# Redesigning a minibinder against a tail fiber assembly protein

The target is a tail fiber assembly protein from Enterobacterales, and the binder is a helical miniprotein of 91 residues.

Target sequence: MTFKMSEQAQTIKIFNLRSDTNEFIGAGDAYIPPHTGLPANCTDIAPPDIPASHIAVFDAGTQTWSLREDHRSETVYDTTTGNQIYISAPGPLPENVTSVSPDGEYQKWDGKAWVKDEAAETAARLREAEGTKRRLLQMASGKIAPLQDAVDLGIATDDEKAQLDEWKKYRVLVNRVDTANPDWPDVPVSQ

Starting binder: MSSSESSAELAAFLRELFESGLSLAEQYERLLEYAAEREPESFFEELVRALEEVYPELSADARNRALNQTGSLVSHRFPEGDWNRFEFRRR

Folding the sequences together gives this model.
């Protein structure tokens, strides 16, 4: 039935549209006063059945509905980065997405599933161990320098000489650590 | 009365009205009486702000009533093609 303005008030079912996109957002009865047109942002033409992952959009010029894909309610992940992607607009799914979340760090997408990226994990652990080794060597050198100065000046206490030996042993052991399979020596105790 | 105070008052009125159980005709008449005491353009600016505040809080049925009844009011008060001047956002 096509709406027609009337001298009498009417109550009719209308189909509401989002004002900016004309997408269908709900239906309900409207009270129409005498000599009054349809409410803003609606149509009296029912939308078609709307499949999953779709919306109906109304074209006011043609007075027809069309269906569009819509995935805004869906959680998807970028298969390149593993990061969640926010879908903010209607349309087909972006390329290179999956509904399956990566299970932890160092995952890569093989075309069907997230799999462990052993090479990336190994490289990351190596970089971490190399950073640790560098930091410990720098710390040990910082502890050794003033102790060595005291020895060189002939003013070191027996405790300072003992600490110097312990820190030198520690620095040698840290330098020997294999960063591919690290086993860090205990830090010398200064009590 | 400032625009934000008028909008807050209107929001409170809309909350009560659209959950009231009144008939659609009665809801429209209450809206029309409320609007009649105000300048049309000022009222619609207040209405848009009030609806933006209230709409997310409403039940699904009340949301459709809010859109339908305010749309009927606007169509009645502005029967010419000036509708676009009083567009309000929906969610």
């Amino acid at each position: 039935m096509t709406f027609k303005m009337s001298e009498q008030a009417q109550t009719i079912k209308i189909f509401n549209l989002r004002s900016d996109t004309n997408e269908f957002i709900g239906a309900g009865d409207a009270y129409i006063p005498p000599h009054t047109g349809l409410p803003a942002n609606c149509t009296d033409i029912a939308p078609p059945d709307i499949p999953a992952s779709h919306i109906a959009v109304f074209d006011a010029g043609t007075q027809t509905w069309s269906l569009r894909e819509d995935h805004r309610s869906e959680t998807v992940y970028d298969t390149t980065t593993g990061n969640q992607i926010y879908i903010s607009a209607p349309g087909p799914l972006p390329e290179n997405v999956t509904s399956v979340s990566p299970d932890g760090e160092y995952q890569k997408w093989d075309g069907k599933a997230w799999v462990k990226d052993e090479a990336a994990e190994t490289a990351a652990r190596l970089r971490e161990a190399e950073g640790t080794k560098r930091r410990l060597l720098q710390m040990a050198s910082g502890k050794i320098a003033p102790l060595q100065d005291a020895v060189d000046l002939g003013i070191a206490t027996d405790d300072e000489k003992a600490q110097l030996d312990e820190w030198k042993k520690y620095r040698v052991l840290v330098n020997r650590v294999d960063t591919a399979n690290p086993d860090w020596p205990d830090v010398p105790v200064s009590q | 009365m400032s625009s934000s105070e008028s909008s807050a008052e209107l929001a409170a009125f809309l909350r009560e009205l659209f959950e009231s159980g009144l008939s659609l005709a009665e809801q429209y008449e209450r809206l029309l009486e409320y609007a009649a005491e105000r300048e049309p353009e000022s009222f619609f600016e207040e209405l848009v702000r009030a609806l933006e505040e209230v709409y997310p809080e409403l039940s699904a049925d009340a949301r459709n009533r809010a859109l339908n009844q305010t749309g009927s009011l606007v169509s009645h008060r502005f029967p010419e093609g000036d509708w676009n001047r009083f567009e309000f956002r929906r969610r």

The site lies near the target's N-terminus. Its strands present I14, N16 and the stretch from I25 to I32, while neighboring loops supply R18 to D20, P33 and T36 to N41. The starting binder lays helix 4 across this surface, with helix 2 alongside near target Y31. All structures and binding effects described here are computed, not measured.

## Step 1: Y28->I + L67->A + R90->Q

With Y28->I + L67->A + R90->Q, predicted affinity decreases from the start. In the starting binder, Y28 on helix 2 rests against target Y31 and P33, L67 on helix 4 meets target N16, and loop residue R90 grazes target R18 and I25. The variant cannot be placed reliably. Smaller side chains at 28 and 67 may give up useful packing, but the effects cannot be separated.

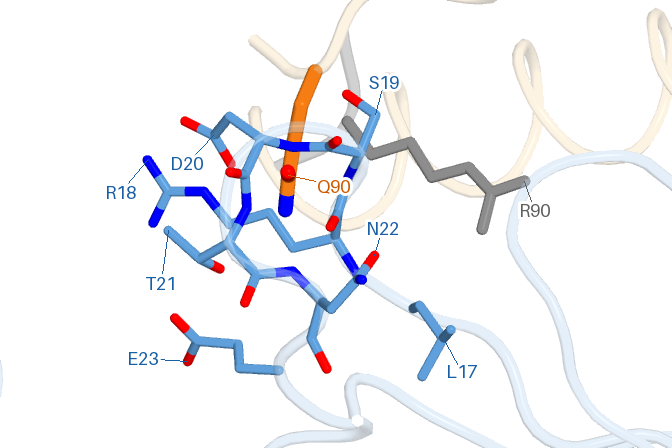
R90->Q overlaid on the earlier pose near target R18 to E23, with the old side chain gray, the new one orange and target residues blue. Throughout, dashed lines are the polar contacts of just the one model drawn; some don't hold up in repeat predictions, and the text doesn't count them.

## Step 2: P40->V + Q69->F + G71->R

The combination P40->V + Q69->F + G71->R is predicted to bind more weakly than the start. Binder P40 on helix 3 has no lasting target contact. On helix 4, Q69 hydrogen-bonds to the backbone of target Y31, and G71 just reaches target P39 and A40. The new pose is uncertain, though a phenylalanine side chain cannot make that bond and arginine may crowd the space beside the target loop.

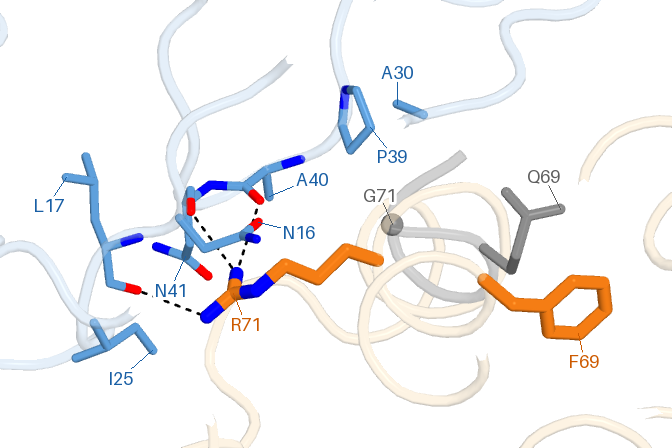
G71->R and Q69->F, with target N16, A30 and P39 to N41.

## Step 3: Y28->N

On its own, Y28->N is expected to hurt binding, so the start remains the running best. The change replaces the ring lying against target Y31 and P33 with a short amide, and no dependable pose emerges. Aromatic rings pack well against both tyrosine and proline, so losing that broad surface is a likely cause.

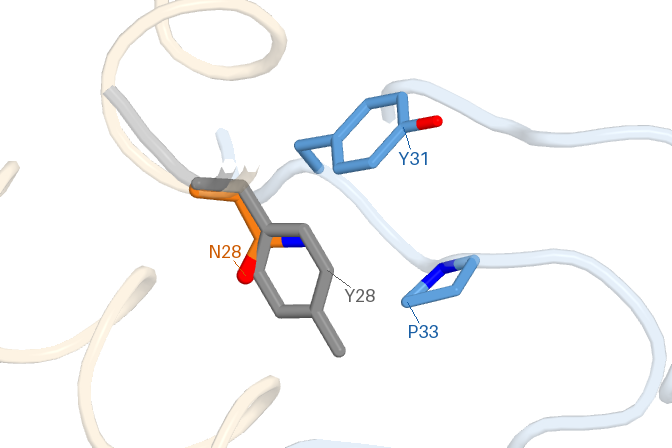
Y28->N superimposed on the earlier pose, beside target Y31 and P33.

## Step 4: S72->I

With S72->I, predicted affinity increases greatly, and this design becomes the running best. The serine on helix 4 hydrogen-bonds to the backbone of target Y31, whereas isoleucine nestles against target I32, P33 and P39. Covering this nonpolar patch appears to be worth much more than the bond.

Elsewhere, binder Q69 gains packing against target Y31, and binder R89 forms hydrogen bonds with the backbone of target S19 and N41. Binder S75 loses its bond to the backbone of target L38.

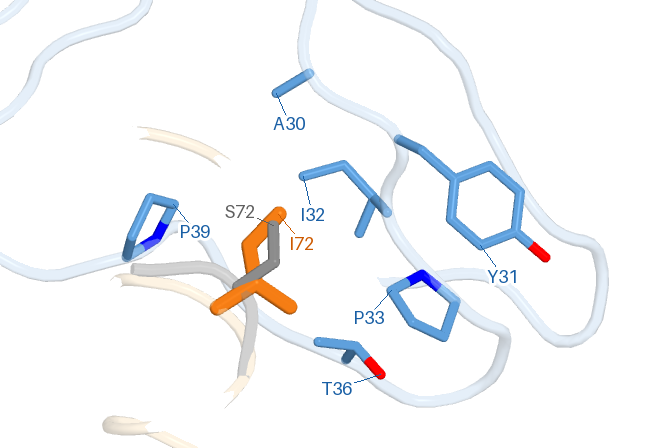
S72->I among target Y31, I32, P33 and P39.

## Step 5: A25->R + S75->Q

After A25->R + S75->Q, the modelled interaction gets stronger, and both changes are carried forward. Arginine on helix 2 lies against target Y31 as alanine does, perhaps covering more of the ring. On helix 4, position 75 stays in marginal contact, moving from target L38, P39 and A40 toward T36, G37 and L38. These contacts do not clearly explain the gain or assign it to either change.

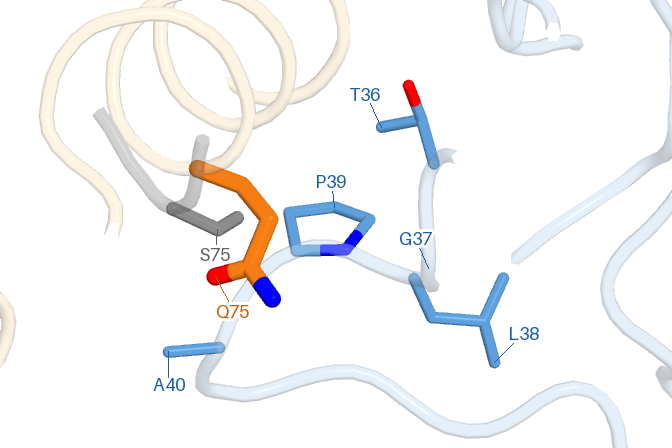
S75->Q beside target T36 to A40.

## Step 6: L24->F + I72->E

The design with L24->F + I72->E is expected to be a much weaker binder than the running best. Before the change, binder L24 on helix 2 sits against target D29 and A30, and binder I72 against target P33 and P39. The variant's placement is unresolved. A carboxylate probably suits those prolines poorly, and the larger ring at 24 may add crowding.

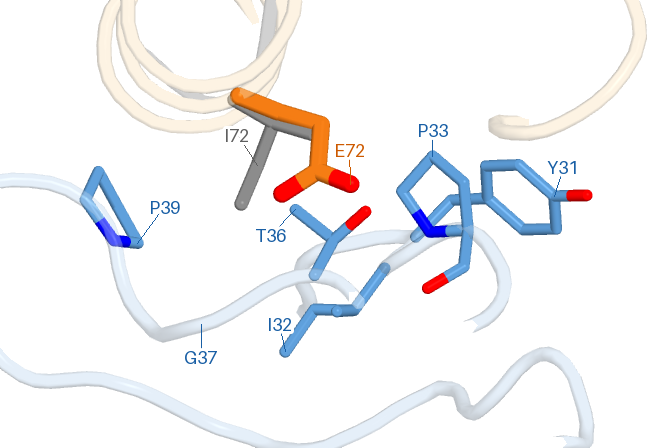
I72->E overlaid on the earlier pose, with target I32, P33, T36 and P39.

## Step 7: N64->R + Q69->F + H76->Y

With N64->R + Q69->F + H76->Y, predicted affinity decreases sharply. All three positions lie on helix 4. Binder N64 fits against target G26 and A27 and bonds to the A27 backbone, binder Q69 bonds to the target Y31 backbone, and binder H76 brushes target T36. No reliable pose results. Replacing the amides with bulkier groups plausibly disrupts their fit along the target strand.

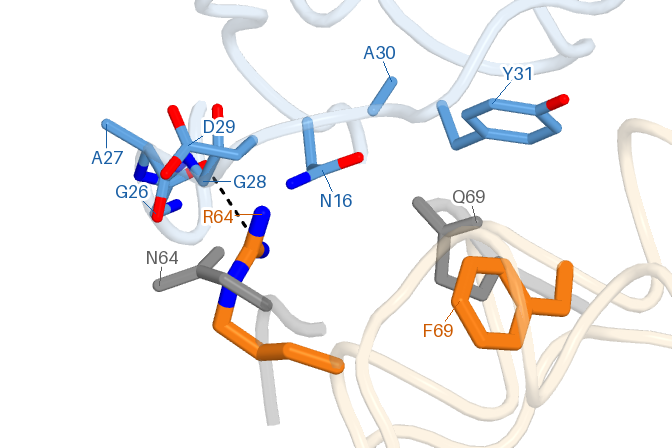
N64->R and Q69->F, with target N16 and G26 to Y31.

## Step 8: Y28->K + N64->F + R90->M

Introducing Y28->K + N64->F + R90->M makes the modelled interaction much weaker. Lysine removes the ring that meets target Y31 and P33, and phenylalanine removes the amide beside the backbone of target A27. Binder R90 has no persistent target contact in the running best. The first two changes are therefore the likelier causes, although the variant's own contacts cannot be trusted.

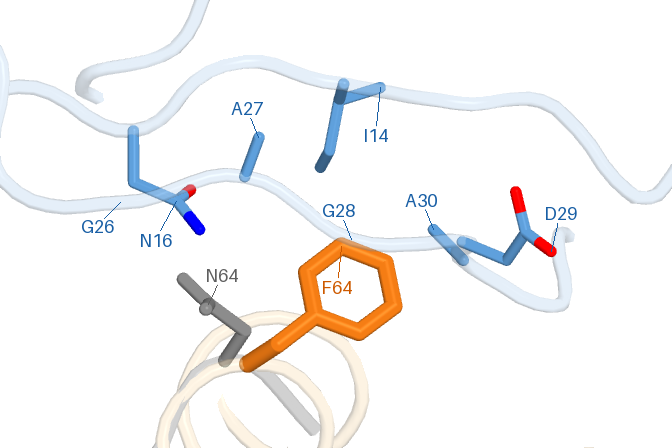
N64->F laid over the earlier pose, near target N16, G26 and A27.

## Step 9: L24->I + R25->W + L67->F

The variant L24->I + R25->W + L67->F is predicted to bind far more weakly. In the running best, L24 contacts target D29 and A30, R25 contacts target Y31, and L67 contacts target N16. The new aromatic rings may be too bulky for these spots, but without a credible pose the cause remains open.

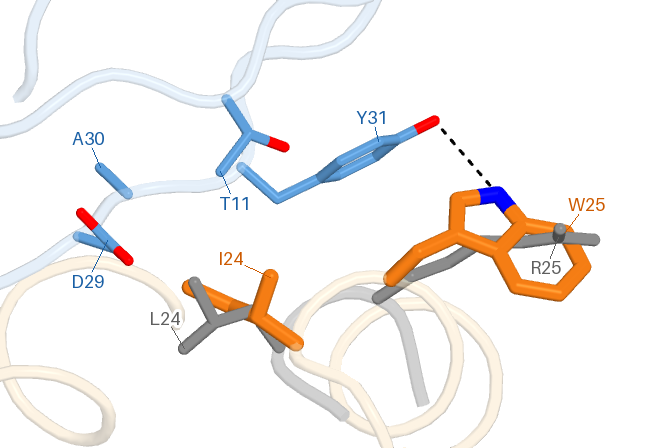
L24->I and R25->W, with target T11 and D29 to Y31.

## Step 10: R25->W + E87->D

Together, R25->W + E87->D are expected to hurt binding. Tryptophan keeps arginine's contact with target Y31, and binder loop position 87 only skims target S19 with either acid. The contacts offer no explanation for the loss, and neither change is kept.

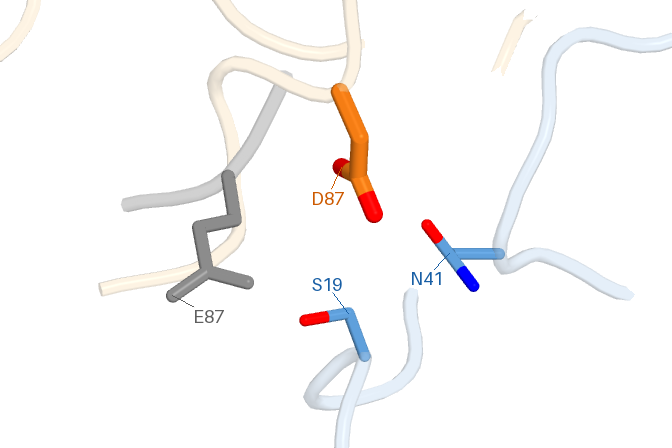
E87->D near target S19 and N41, with the old binder overlaid on the new pose.

## Step 11: R90->Q

The single change R90->Q leaves predicted affinity about the same, and the running best stands. Glutamine settles against target I25, where arginine has no stable contact. Binder Q75 also gains packing with target G37, and binder R89 forms a salt bridge with target D20. Additional contacts evidently need not improve a prediction. The result also hints that the loss in step 1 comes from the other changes, though the background differs.

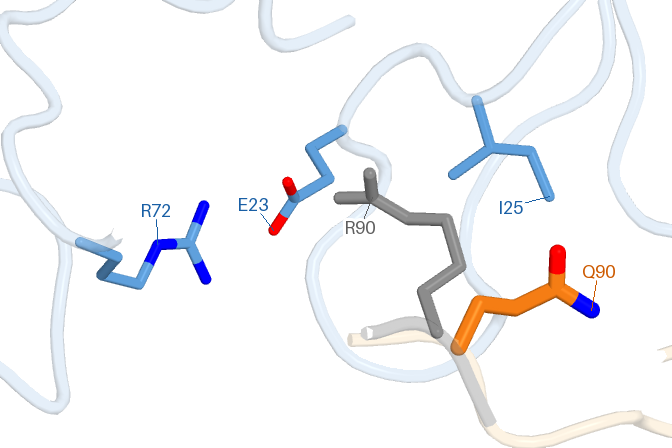
R90->Q with the target's E23, I25 and R72.

## Step 12: R25->A + Q69->F + E87->D

For R25->A + Q69->F + E87->D, the modelled interaction gets far weaker. Binder R25 and Q69 both engage target Y31 beforehand, while binder E87 lies at the fringe near target S19. The variant has no well-defined pose. As in steps 2 and 7, Q69->F accompanies a loss, suggesting that glutamine's bond to the target backbone matters, but none of these variants isolates it.

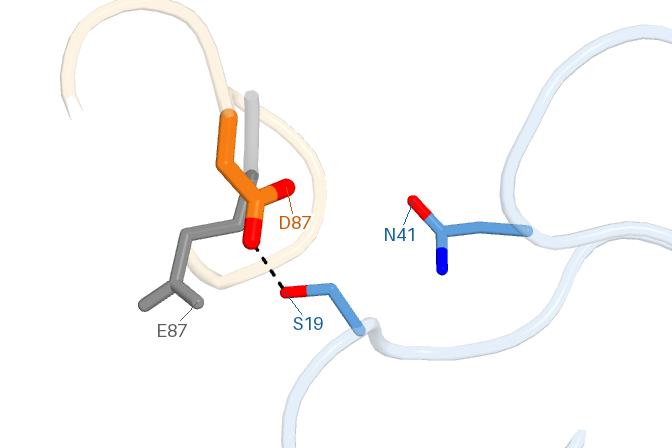
E87->D beside target S19 and N41.

## Step 13: L24->I + D61->E + G81->S

The variant L24->I + D61->E + G81->S is predicted to bind more tightly and becomes the running best. Packing at binder position 24 moves from target D29 and A30 to A30 and Y31, a plausibly better match for a hydrophobic side chain. Binder positions 61 on helix 4 and 81 in the following loop have no lasting target contact before or after.

Binder Q75 now hydrogen-bonds to the backbone of target G37, binder H76 leans on target T36, and the binder R89 backbone gains a bond to target S19. Binder W83 loses its packing with target A40. No single change can be credited, but the result makes L24->I a less likely culprit in step 9.

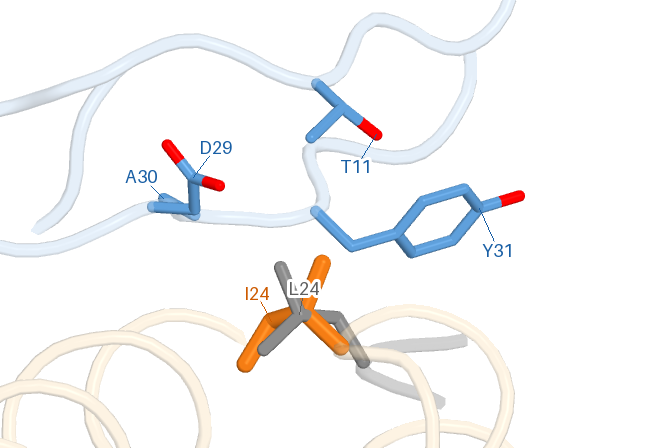
L24->I with target T11, D29, A30 and Y31.

## Step 14: N68->Y + R90->E + R91->Y

Predicted affinity after N68->Y + R90->E + R91->Y decreases steeply. Binder N68 on helix 4 fits against target I14 and A30 and hydrogen-bonds to target N16 and the backbone of G28 and D29. In the running best, R90 bonds through its backbone to target R18 and touches target D20, while binder R91 is peripheral. The new pose is unreliable. Tyrosine probably cannot reproduce the asparagine's network, and glutamate near target D20 may add repulsion.

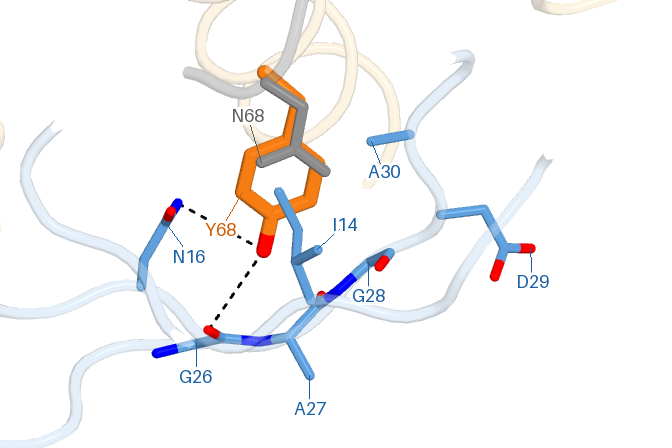
N68->Y with target I14, N16 and G26 to A30.

## Step 15: V48->E

Alone, V48->E is expected to hurt binding severely. Binder V48 on helix 3 makes no consistent target contact, and the variant cannot be positioned with confidence, so interface contacts do not explain the result. One possibility is that the charge disrupts packing between the binder's own helices.

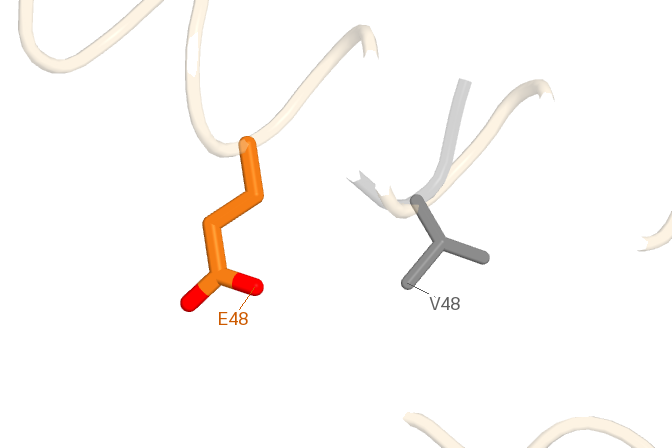
V48->E overlaid on the earlier pose, with no target residue near enough to draw.

## Step 16: L67->Y + I72->E + R90->Q

The design carrying L67->Y + I72->E + R90->Q is expected to be a weaker binder. Tyrosine retains the contact with target N16. Glutamate still meets target P33 and P39 and hydrogen-bonds to T36, but lacks isoleucine's packing with target I32. Glutamine gives up the contacts with target R18 and D20.

The pose shifts, and binder N64 loses its hold on target N16, G26 and A27. New contacts from binder Q69, Q75 and N84 to target A30, P39 and S19, respectively, apparently do not compensate. As in step 6, charge at 72 may be unfavorable, though here the interface accommodates it.

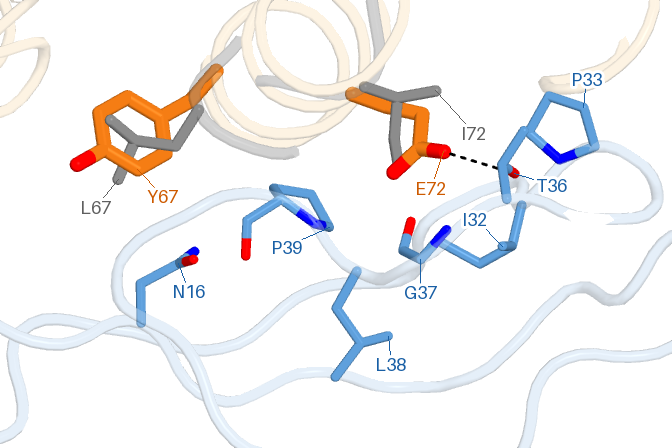
I72->E and L67->Y, with target N16, I32, P33, T36 and P39.

## Step 17: T70->S + N84->S

With T70->S + N84->S, the modelled interaction gets weaker. Binder position 70 on helix 4 has no regular target contact with either residue, while shortening loop residue N84 removes its packing with target S19. Binder N64 gains contact with target G28 but loses its bond to N16 and its packing with G26, and binder N68 loses its bond to the target G28 backbone. Either the lost loop contact or a subtle resettling of helix 4 could be responsible.

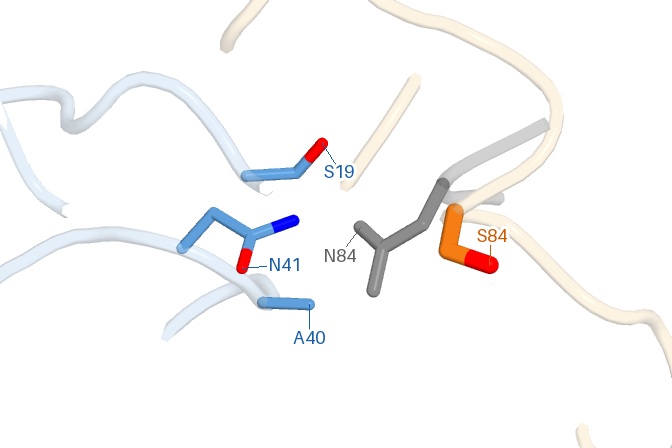
N84->S with target S19, A40 and N41.

## The resulting design

The overall best is the design from step 13, predicted to bind far more tightly than the start. It carries L24->I + A25->R + D61->E + S72->I + S75->Q + G81->S.

Final binder: MSSSESSAELAAFLRELFESGLSIREQYERLLEYAAEREPESFFEELVRALEEVYPELSAEARNRALNQTGILVQHRFPESDWNRFEFRRR

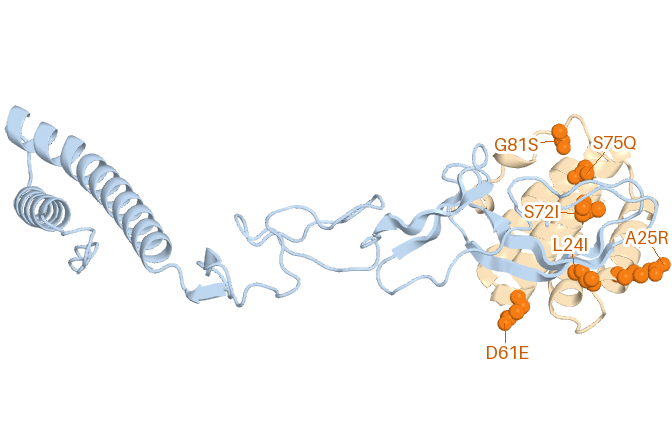
The whole final complex, with the target pale blue, the binder pale orange and side chains that differ from the start as orange spheres.

## What this target wants

The predictions favor a helix that combines hydrophobic packing with hydrogen bonds to exposed target backbone. The clearest gain comes from isoleucine at binder position 72, covering target I32, P33 and P39. Amides at binder N64, N68 and Q69 engage target N16 and the backbone from A27 to Y31. Every variant with a bulkier residue at these positions fares worse, although each carries other changes too.

On helix 2, the predictions favor an aromatic Y28 against target Y31 and P33. Binder I24 and R25 also surround target Y31, and binder Q75 reaches target G37, but their support comes from combined changes. Binder L67 and H76 add contacts with target N16 and T36, and binder N84, R89 and R90 meet the target loops around S19 and N41, partly through backbone bonds.

The predictions argue against shrinking binder Y28 and, less directly, against replacing the helix 4 amides with large groups or placing an acid at 72. They also disfavor an acid at binder position 48, which lies away from the target but may support the fold that presents the interface.